A nanobody against a deazaflavin-dependent nitroreductase

A tryptophan beside a proline, in one of the target's loops, was the landmark of this binding site. The target was a nitroreductase family deazaflavin-dependent oxidoreductase from Terrabacteria group bacterium ANGP1, and the binder was a nanobody. All structures and outcomes described here are computed predictions, unverified by experiment.

Target sequence: MADWNASVIDDFHAKRGKGIGPWGDNLLLLTTRGAKSGQLRTTPLVYHRDGERYVIAASKGGAPTHPGWYHNLVKYRAAEIEVGTEKFKVRATPIPKGVERDRLYEAHGNVFAGFRDYPKKTKRIIPVVILERIR

Starting nanobody: QVQLVESGGGLVQPGGSLRLSCAASGFTFSSYLMNWYRQVPGQGLEWVTSIDTGGSTKYADSVKGRFTVSRDNPKSTVSLQMNSLKPEDTGVYYCMAFNWYDIQNPHWGQGTQVTVSS

Predicted complex (target, then binder):
Amino acid sequence: MADWNASVIDDFHAKRGKGIGPWGDNLLLLTTRGAKSGQLRTTPLVYHRDGERYVIAASKGGAPTHPGWYHNLVKYRAAEIEVGTEKFKVRATPIPKGVERDRLYEAHGNVFAGFRDYPKKTKRIIPVVILERIR
Amino acid sequence: QVQLVESGGGLVQPGGSLRLSCAASGFTFSSYLMNWYRQVPGQGLEWVTSIDTGGSTKYADSVKGRFTVSRDNPKSTVSLQMNSLKPEDTGVYYCMAFNWYDIQNPHWGQGTQVTVSS
């Protein structure tokens, strides 16, 4: 299947960020600067809200390595997200392990139950990232 | 090795019915969100329906009331019953699986052609 990410992004824009396939309204577009290339890359991700904060998980379907966007956020700590029709800059706070990671990941699994299965497939601890809107 | 194999496509007249099937192997089927997508020539990929691990279903507005998705976890199959078919339903239908809500690593079948024509 060619260019899956592009198809999801096009659908996101056509539907103004709502009602996107099986994810409904729980999809955001994350734009990061590549840690090696410096090029901007946009990745659609599921998220949940923790108050005013947006939370994403570096699950990569339970793969043994972290996704590229996670490494980009560790390096640059800033990104842009699109939620619905709003596009804005965020401060990114990676939480690779510990009690806060555990709490936020469990909360992610409470909203998106399939995320509970990913830790069973890998030895790596799946990081979460907090995204906070910059005024 | 993950495999998804669709079957049941074919030529049918408007108003007719088809039942598509997707046989899955190489992963824990019961832990995956199963989906049907379609590609109409000259158009992008369109989401048709999903069925989650607990059997809850969602449908695109264009097919709601006409299509029914189901899964058989012991047999590792997902099926799509398509009734009241219209020419605009013509396309290649793909079975797709991903771990619930993780959109980064979908597994796709090869597709099966559905043609609705008088």
């Amino acid at each position: 299947m060619a260019d899956w990410n592009a198809s999801v992004i096009d659908d996101f824009h056509a539907k103004r960020g709502k009602g996107i396939g099986p994810w409904g309204d729980n999809l955001l577009l994350l734009t990061t600067r590549g840690a090696k290339s410096g090029q901007l890359r946009t990745t659609p991700l599921v998220y949940h809200r923790d108050g005013e904060r947006y939370v994403i998980a570096a699950s990569k379907g339970g793969a043994p390595t972290h996704p590229g966007w996670y490494h980009n956020l560790v390096k640059y700590r800033a990104a842009e997200i699109e939620v619905g029709t709003e596009k804005f800059k965020v401060r990114a706070t990676p939480i690779p392990k510990g009690v806060e990671r555990d709490r936020l990941y469990e909360a992610h699994g409470n909203v998106f139950a399939g995320f509970r299965d990913y830790p069973k497939k890998t030895k790596r601890i799946i990081p979460v990232v907090i995204l906070e809107r910059i005024r | 090795q993950v495999q998804l194999v669709e079957s049941g496509g074919g030529l049918v007249q408007p108003g007719g019915s088809l039942r598509l099937s997707c046989a899955a192997s190489g992963f824990t089927f019961s832990s995956y969100l199963m989906n049907w997508y379609r590609q109409v020539p000259g158009q992008g990929l369109e989401w048709v329906t999903s069925i989650d691990t607990g059997g809850s279903t969602k449908y695109a507005d264009s097919v709601k009331g006409r299509f029914t998705v189901s899964r058989d976890n012991p047999k590792s199959t997902v099926s799509l019953q398509m009734n009241s078919l219209k020419p605009e339903d013509t396309g290649v239908y793909y079975c797709m699986a991903f771990n619930w809500y993780d959109i980064q690593n979908p597994h796709w079948g090869q597709g099966t052609q559905v043609t609705v024509s008088s």

Residues are numbered sequentially along each chain, without an antibody numbering scheme. The landmark was target Trp23, next to Pro22. Nearby in the site lay Trp4 near the target's N-terminus, a strand running from Thr43 to Val46, and a mostly helical stretch from Phe112 to Lys121. The nanobody met these surfaces with its CDR3 loop, helped by CDR1, CDR2 and the framework. Every mutation was in the nanobody, and each mutant was built from and compared with the incumbent, the best design up to that point.

1. With Ser50Leu in CDR2 and Ile103Ser in CDR3, the mutant left the incumbent as by far the better predicted binder. Ser50 had only grazed target Pro22, whereas Ile103 had rested against target Trp23, Pro44 and Leu45 and made a backbone hydrogen bond to Trp4. The mutant could not be placed reliably on the target. Shrinking a well-seated hydrophobic side chain to a small polar one was a plausible cause, but crowding by the new leucine could not be excluded.

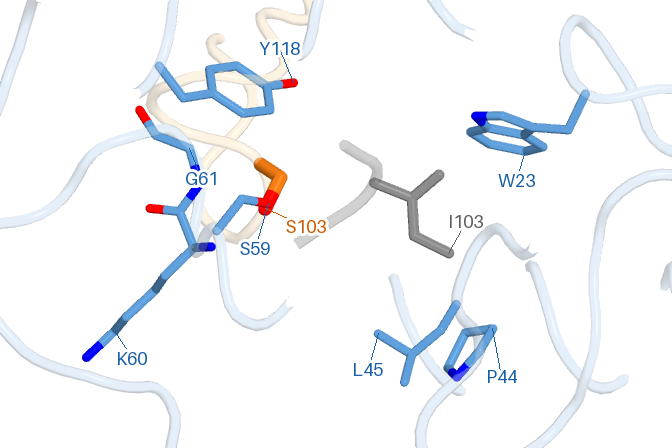
Ile103Ser, laid onto the earlier design's pose near target Trp23, Pro44 and Leu45, with the old side chain gray, the new one orange and target residues blue. Each close-up shows one of several predicted models, with close polar atoms joined by dashes; the discussion ignores those that don't recur across predictions.

2. As for Gln104Trp in CDR3, predicted binding suffered. The glutamine had lain against target Thr43 and hydrogen-bonded to the backbone of Pro44. Tryptophan kept Thr43 and reached Asn5, but lost the link to Pro44. The large, rigid ring apparently offered too little in exchange for that hold on the strand.

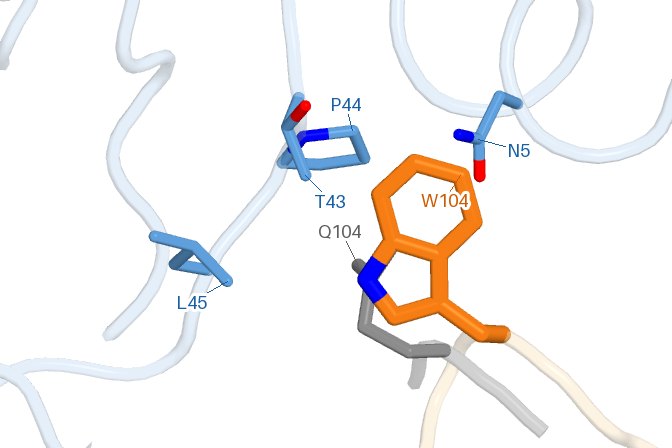
Gln104Trp beside target Asn5, Thr43, Pro44 and Leu45.

3. Taken together, Ser50Asn, Phe98Met and Tyr101Leu gave a mutant expected to bind about as tightly as the incumbent. Asn50 still only brushed target Pro22, and in CDR3 the flexible, nonpolar Met98 preserved phenylalanine's contacts with Pro22 and Trp23. Tyr101 had touched target Trp23, Val46, Phe112 and Phe115; leucine kept Phe115, met Tyr118 and Ser59, and formed a backbone hydrogen bond to the latter. Elsewhere, binder Trp100 exchanged target Ala113 for Trp23, Ser31 bonded to target Lys121, and Leu33 and Lys58 let go of Pro22. Gains and losses seemed to cancel.

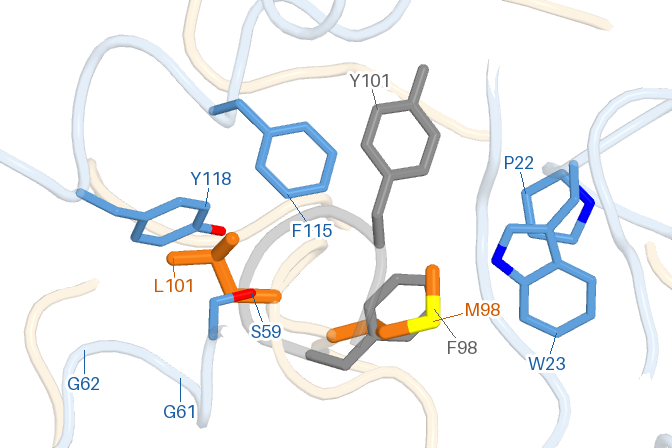
Tyr101Leu and Phe98Met, with the old binder laid onto the new pose, near target Pro22, Trp23, Ser59, Phe115 and Tyr118.

4. In the model, Lys58Ile in CDR2 made the nanobody less sticky toward the target. Lysine had donated a hydrogen bond to the backbone of target Pro22. Isoleucine could lean on the proline but had no donor in its side chain, and binder Trp100 also lost target Ala113. Nonpolar contact from this position seemed an incomplete substitute for the bond.

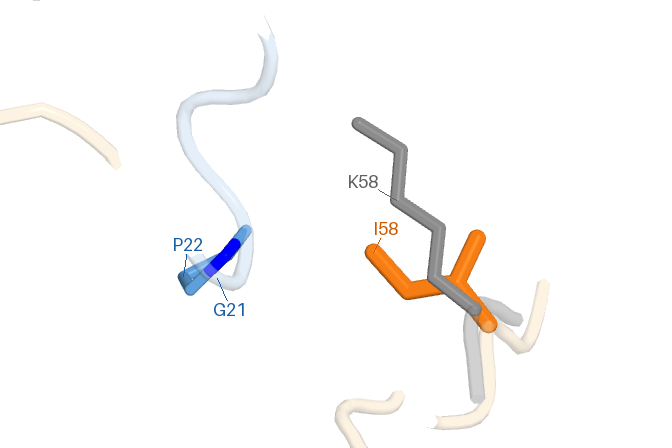
Lys58Ile next to target Gly21 and Pro22.

5. Against Lys58Asp, the incumbent remained much the stronger predicted binder. Where lysine had bonded to target Pro22, the mutant yielded no trustworthy binding arrangement at all. Aspartate is short, negative and unable to donate that hydrogen bond, so it was probably an especially poor neighbor for a backbone carbonyl oxygen.

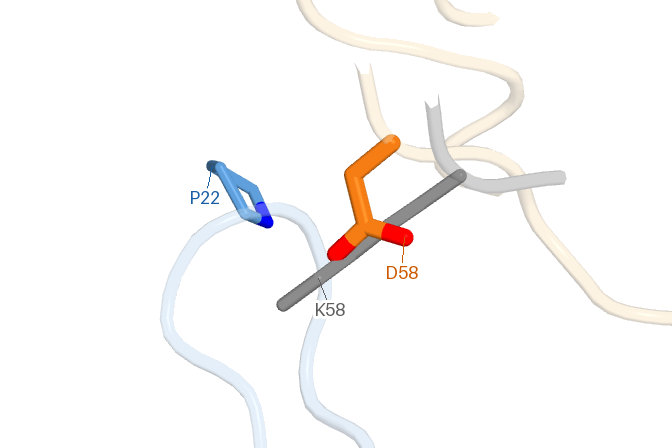
Lys58Asp near target Pro22.

6. With Asn99Phe, Asp102Thr and Asn105Thr, all in CDR3, computed binding was essentially unaffected. Asn99 had touched target Tyr118 and bonded to it through the backbone; phenylalanine lost the bond but spread across Gly61, Tyr118 and Lys121. Thr102 gave up aspartate's hydrogen bonds with target Gly61 and Tyr118, keeping only a light touch. Position 105 had no lasting contact either way, and binder Trp100 lost target Phe112. Broader packing may have offset the missing polar links.

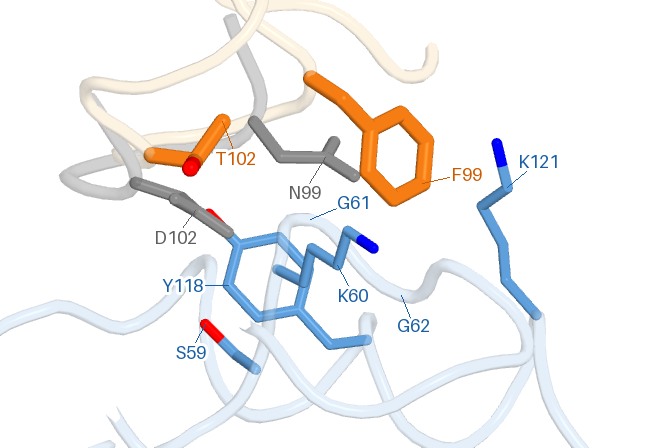
Asp102Thr and Asn99Phe near target Lys60, Gly61, Tyr118 and Lys121.

7. On its own, Gly54Asp in CDR2 gave a mutant predicted to bind more tightly, and it became the incumbent. Glycine had made no consistent contact, while aspartate settled against target Ala113. Binder Trp100 moved from Ala113 to target Trp23, Ser31 gained a hydrogen bond to target Lys121, and Gln104 reached target Asn5. Ala113 lies at the start of a helix, where negative charge is often welcome, although the benefit could equally have come from the wider readjustment.

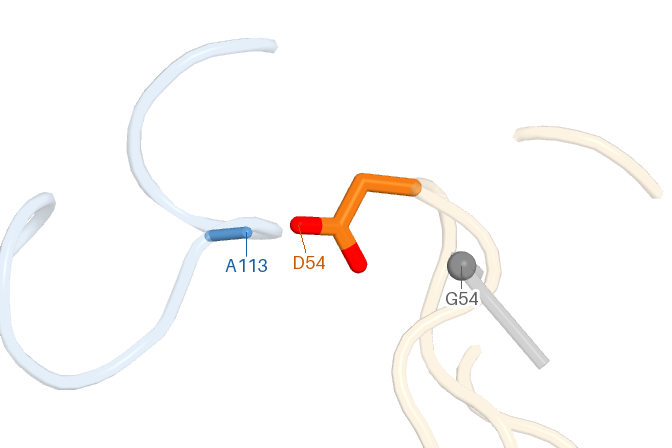
Gly54Asp beside target Ala113.

8. Asp54Glu, Phe98Trp and Tyr101Phe made the modelled nanobody far less sticky. The longer Glu54 no longer held target Ala113, and Trp98 kept Trp23 but lost Pro22. In this incumbent Tyr101 lay against target Ser59, Gly61, Phe115 and Tyr118; phenylalanine retained only Tyr118, with a backbone hydrogen bond to it. The bond from binder Ser31 to target Lys121 also vanished. Each substitution looked conservative, yet each shed contact, and the blame could not be divided.

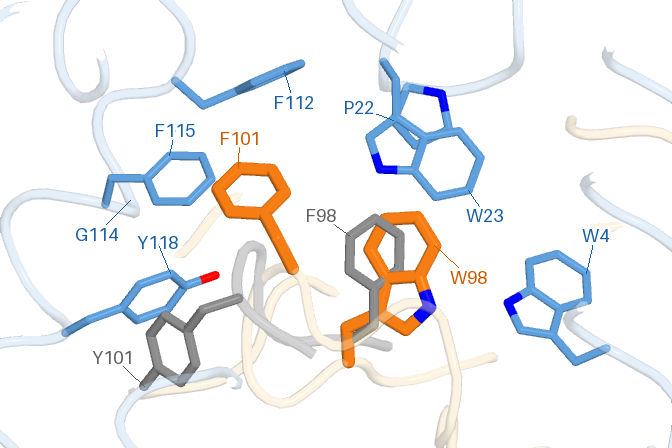
Tyr101Phe and Phe98Trp among target Pro22, Trp23, Phe115 and Tyr118.

9. Ser31Thr in CDR1 roughly matched the incumbent as a predicted binder. Serine had hydrogen-bonded to target Lys121, whereas threonine simply rested against it. Lysine offers a hydrocarbon stem as well as a charged tip, which may explain why either kind of contact served. The incumbent was kept.

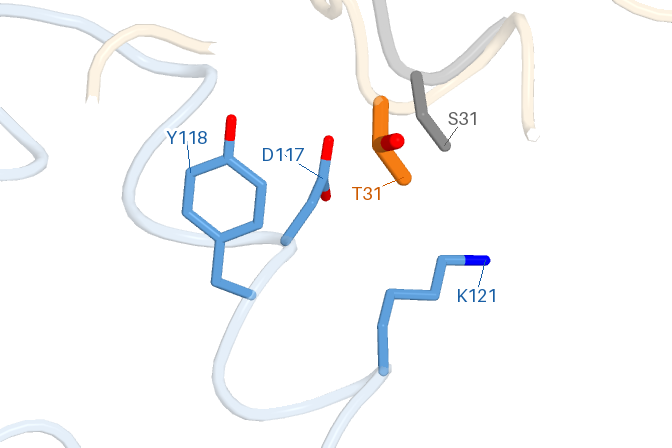
Ser31Thr near target Asp117, Tyr118 and Lys121.

10. When it came to Asp52Ile in CDR2 with Phe98Trp, predicted binding suffered badly. Asp52 had lightly touched target Phe112, Ala113 and Gly114, and isoleucine made no stable contact. Trp98 again held target Trp23 without Pro22. Binder Ser31, Leu33 and Asp54 lost their partners too, and a hydrogen bond from Asp102 to target Gly61 did not compensate. Both mutants carrying Trp98 had fared poorly, suggesting an oversized ring, although it was never tested alone.

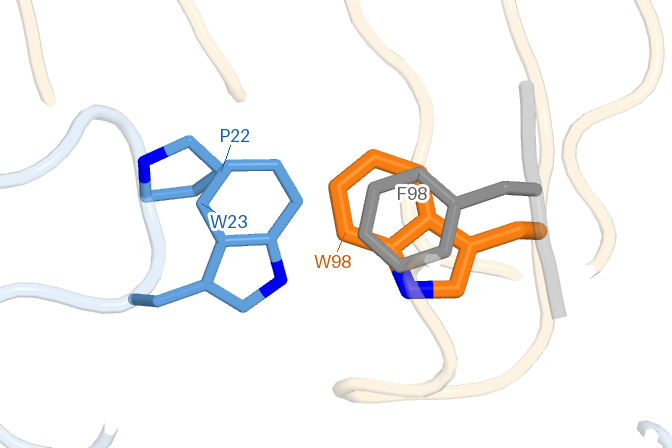
Phe98Trp beside target Pro22 and Trp23.

11. As a set, Ser31Thr, Thr53Ser and Asn99Gln were expected to bind more tightly, and all were carried forward. Thr31 traded serine's bond to target Lys121 for light contact with Asp117 and Lys121. In CDR2, Ser53 skimmed target Ala113, Gly114 and Asp117 just as threonine had. Asn99 had no steady partner in the outgoing incumbent, but the longer glutamine reached target Tyr118. That added reach was a plausible source of the gain, since Ser31Thr alone had been neutral, but it was not isolated.

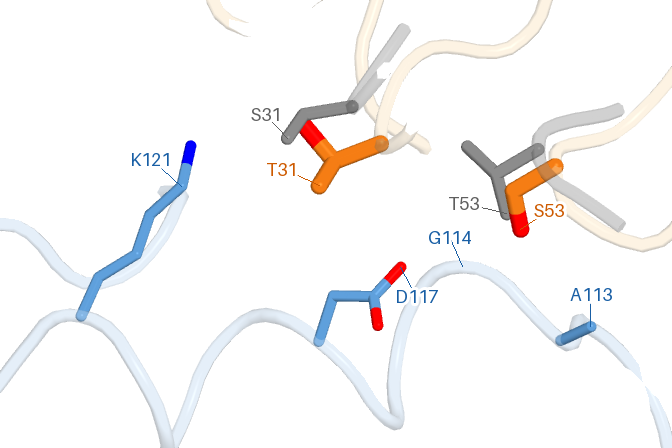
Ser31Thr and Thr53Ser near target Ala113, Gly114, Asp117 and Lys121.

12. Leu33Val in CDR1 and Gln104Ile rendered the nanobody stickier in the model, and the pair entered the incumbent. The shorter Val33 withdrew from target Pro22. Ile104 kept target Asn5 and Thr43, and replaced glutamine's hydrogen bond to Pro44 with packing against that residue. Unlike the earlier tryptophan, this compact nonpolar side chain stayed in touch with Pro44, which may have mattered, though the valine could also have contributed.

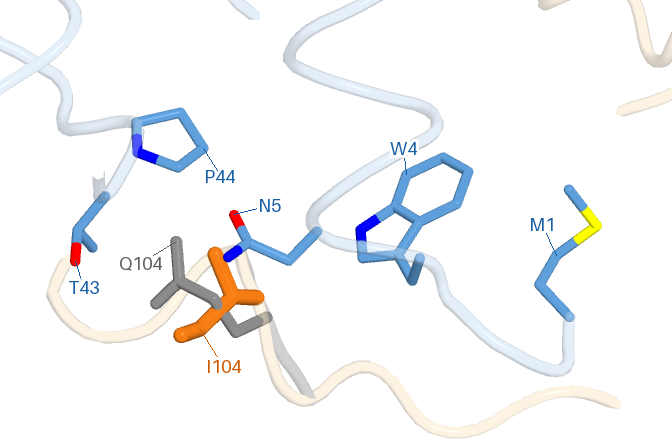
Gln104Ile among target Trp4, Asn5, Thr43 and Pro44.

13. Faced with Ser30Lys, Phe98Val and Ile104Asn, the incumbent stayed the better predicted binder. In CDR1, Lys30 lost serine's faint contact with target Asp117 and Lys121. Val98 held target Trp23 but not Pro22, and Asn104 kept Asn5 while leaving Thr43 and Pro44. Binder Trp100 picked up Pro22, but the smaller side chains at 98 and 104 probably left too much surface uncovered.

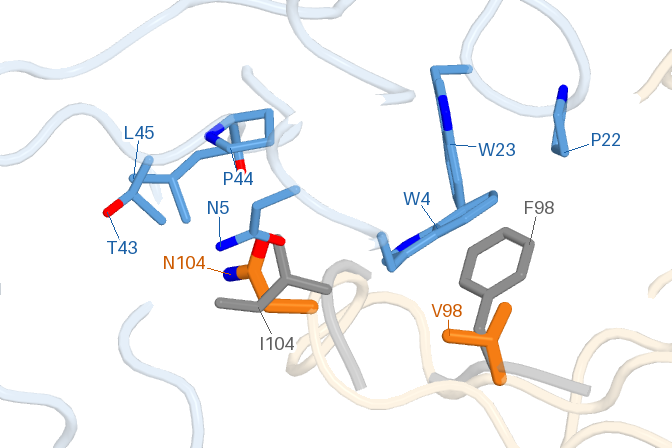
Ile104Asn and Phe98Val near target Asn5, Pro22, Trp23, Thr43 and Pro44.

14. In the case of Ser50Val with Lys58Thr, computed binding hardly changed, and the incumbent stood. Thr58 gave up the hydrogen bond to target Pro22, but Val50 turned a glancing touch into firm contact with that proline, and binder Asn35 joined it. Since the other replacements of Lys58 had been costly, this suggested that extra packing from neighboring positions could make up for the lost bond.

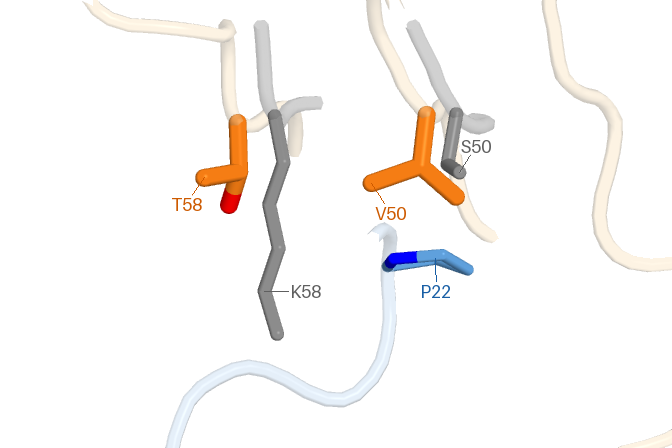
Ser50Val and Lys58Thr around target Pro22.

15. In combination, Ser30Thr, Lys58Arg and Ile104Arg were predicted to bind less tightly. Thr30 still grazed target Asp117 but no longer Lys121. Arg58 bonded to the backbone of target Gly21 as well as Pro22, and Arg104 touched Asn5, Thr43 and Pro44 as isoleucine had. These contacts did not explain the decline. The cost of ordering long, charged side chains and removing their water was one possibility.

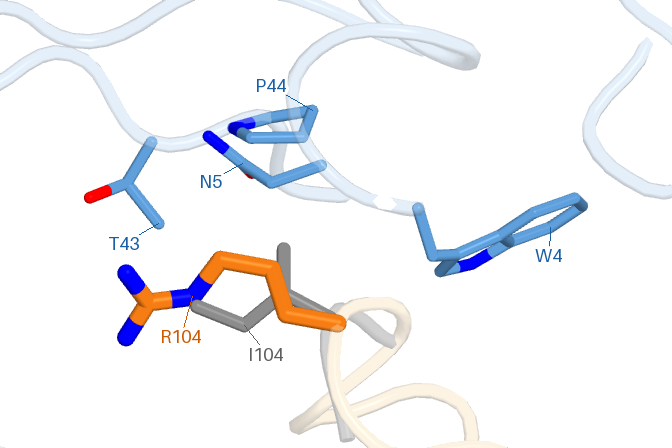
Ile104Arg near target Trp4, Asn5, Thr43 and Pro44.

16. Ser53Asn, Phe98Tyr and Ile104Lys left the modelled nanobody much less sticky. Asn53 preserved the hydrogen bond that serine made to target Asp117 in this incumbent. Tyr98 touched and hydrogen-bonded to target Trp23 but lost Pro22, while Lys104 retained only Asn5. Binder Asp54, Gln99 and Tyr101 also lost target Ala113, Tyr118 and Phe115, respectively. Adding polar groups at the nonpolar contacts may have unsettled the whole interface.

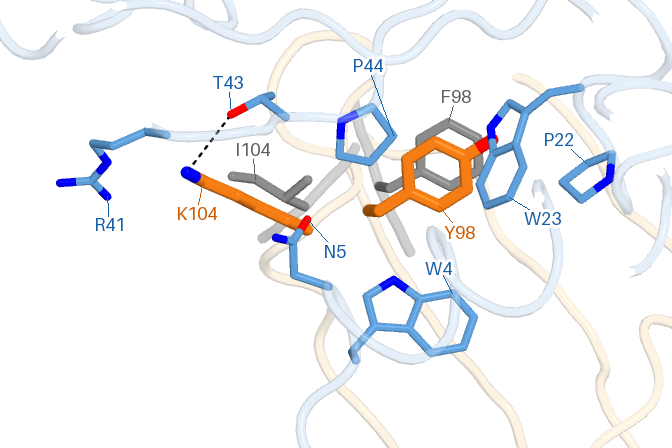
Ile104Lys and Phe98Tyr near target Asn5, Pro22, Trp23, Thr43 and Pro44.

The best design overall was mutant 12, which carried Ser31Thr, Leu33Val, Thr53Ser, Gly54Asp, Asn99Gln and Gln104Ile. It was predicted to bind far better than the starting nanobody, with a confidently modelled interface.

Final nanobody: QVQLVESGGGLVQPGGSLRLSCAASGFTFSTYVMNWYRQVPGQGLEWVTSIDSDGSTKYADSVKGRFTVSRDNPKSTVSLQMNSLKPEDTGVYYCMAFQWYDIINPHWGQGTQVTVSS

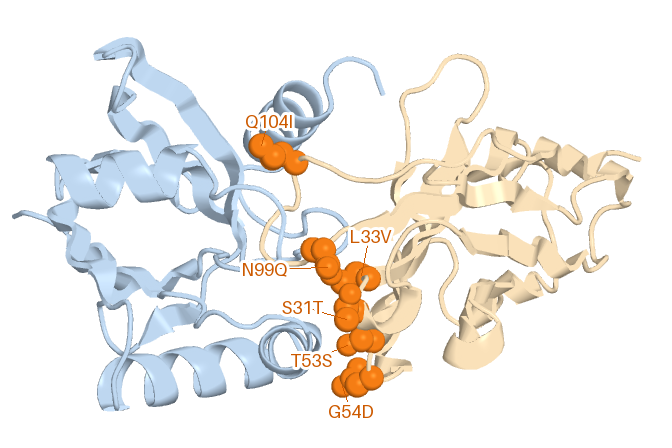
The whole final complex, with the target pale blue, the binder pale orange and side chains that differ from the start shown as orange spheres.

The predictions favored a nonpolar CDR3 core fitted closely to the target. Binder Phe98 spanned target Pro22 and Trp23. Methionine also did so in a neutral mutant, whereas every mutant with tryptophan, tyrosine or valine there lost that Pro22 contact and fell behind. Binder Trp100 and Tyr101 covered the patch around target Phe115 and Tyr118, while Ile103 and Ile104 lay along the strand at Pro44. Framework residues Tyr37 and Trp108 met target Trp4, and Trp47 met Gly21 and Pro22, though none of these binder positions was varied.

Around that core, the predictions favored short polar side chains facing the target's helix. Binder Asp52 bonded to the backbone of Ala113 and Gly114, Ser53 bonded to Asp117, and Asp54 touched Ala113. Position 31 accepted serine or threonine, and Gln99 supplied the reach to target Tyr118. Lysine at 58 was preferred for the backbone of target Pro22, unless other packing replaced its bond. The clearest things to avoid were aspartate or isoleucine at 58 and tryptophan at 104. With less certainty, because they came with other mutations, the predictions also disfavored serine at 103, isoleucine at 52, glutamate at 54, leucine at 50, and asparagine or a positive charge at 104.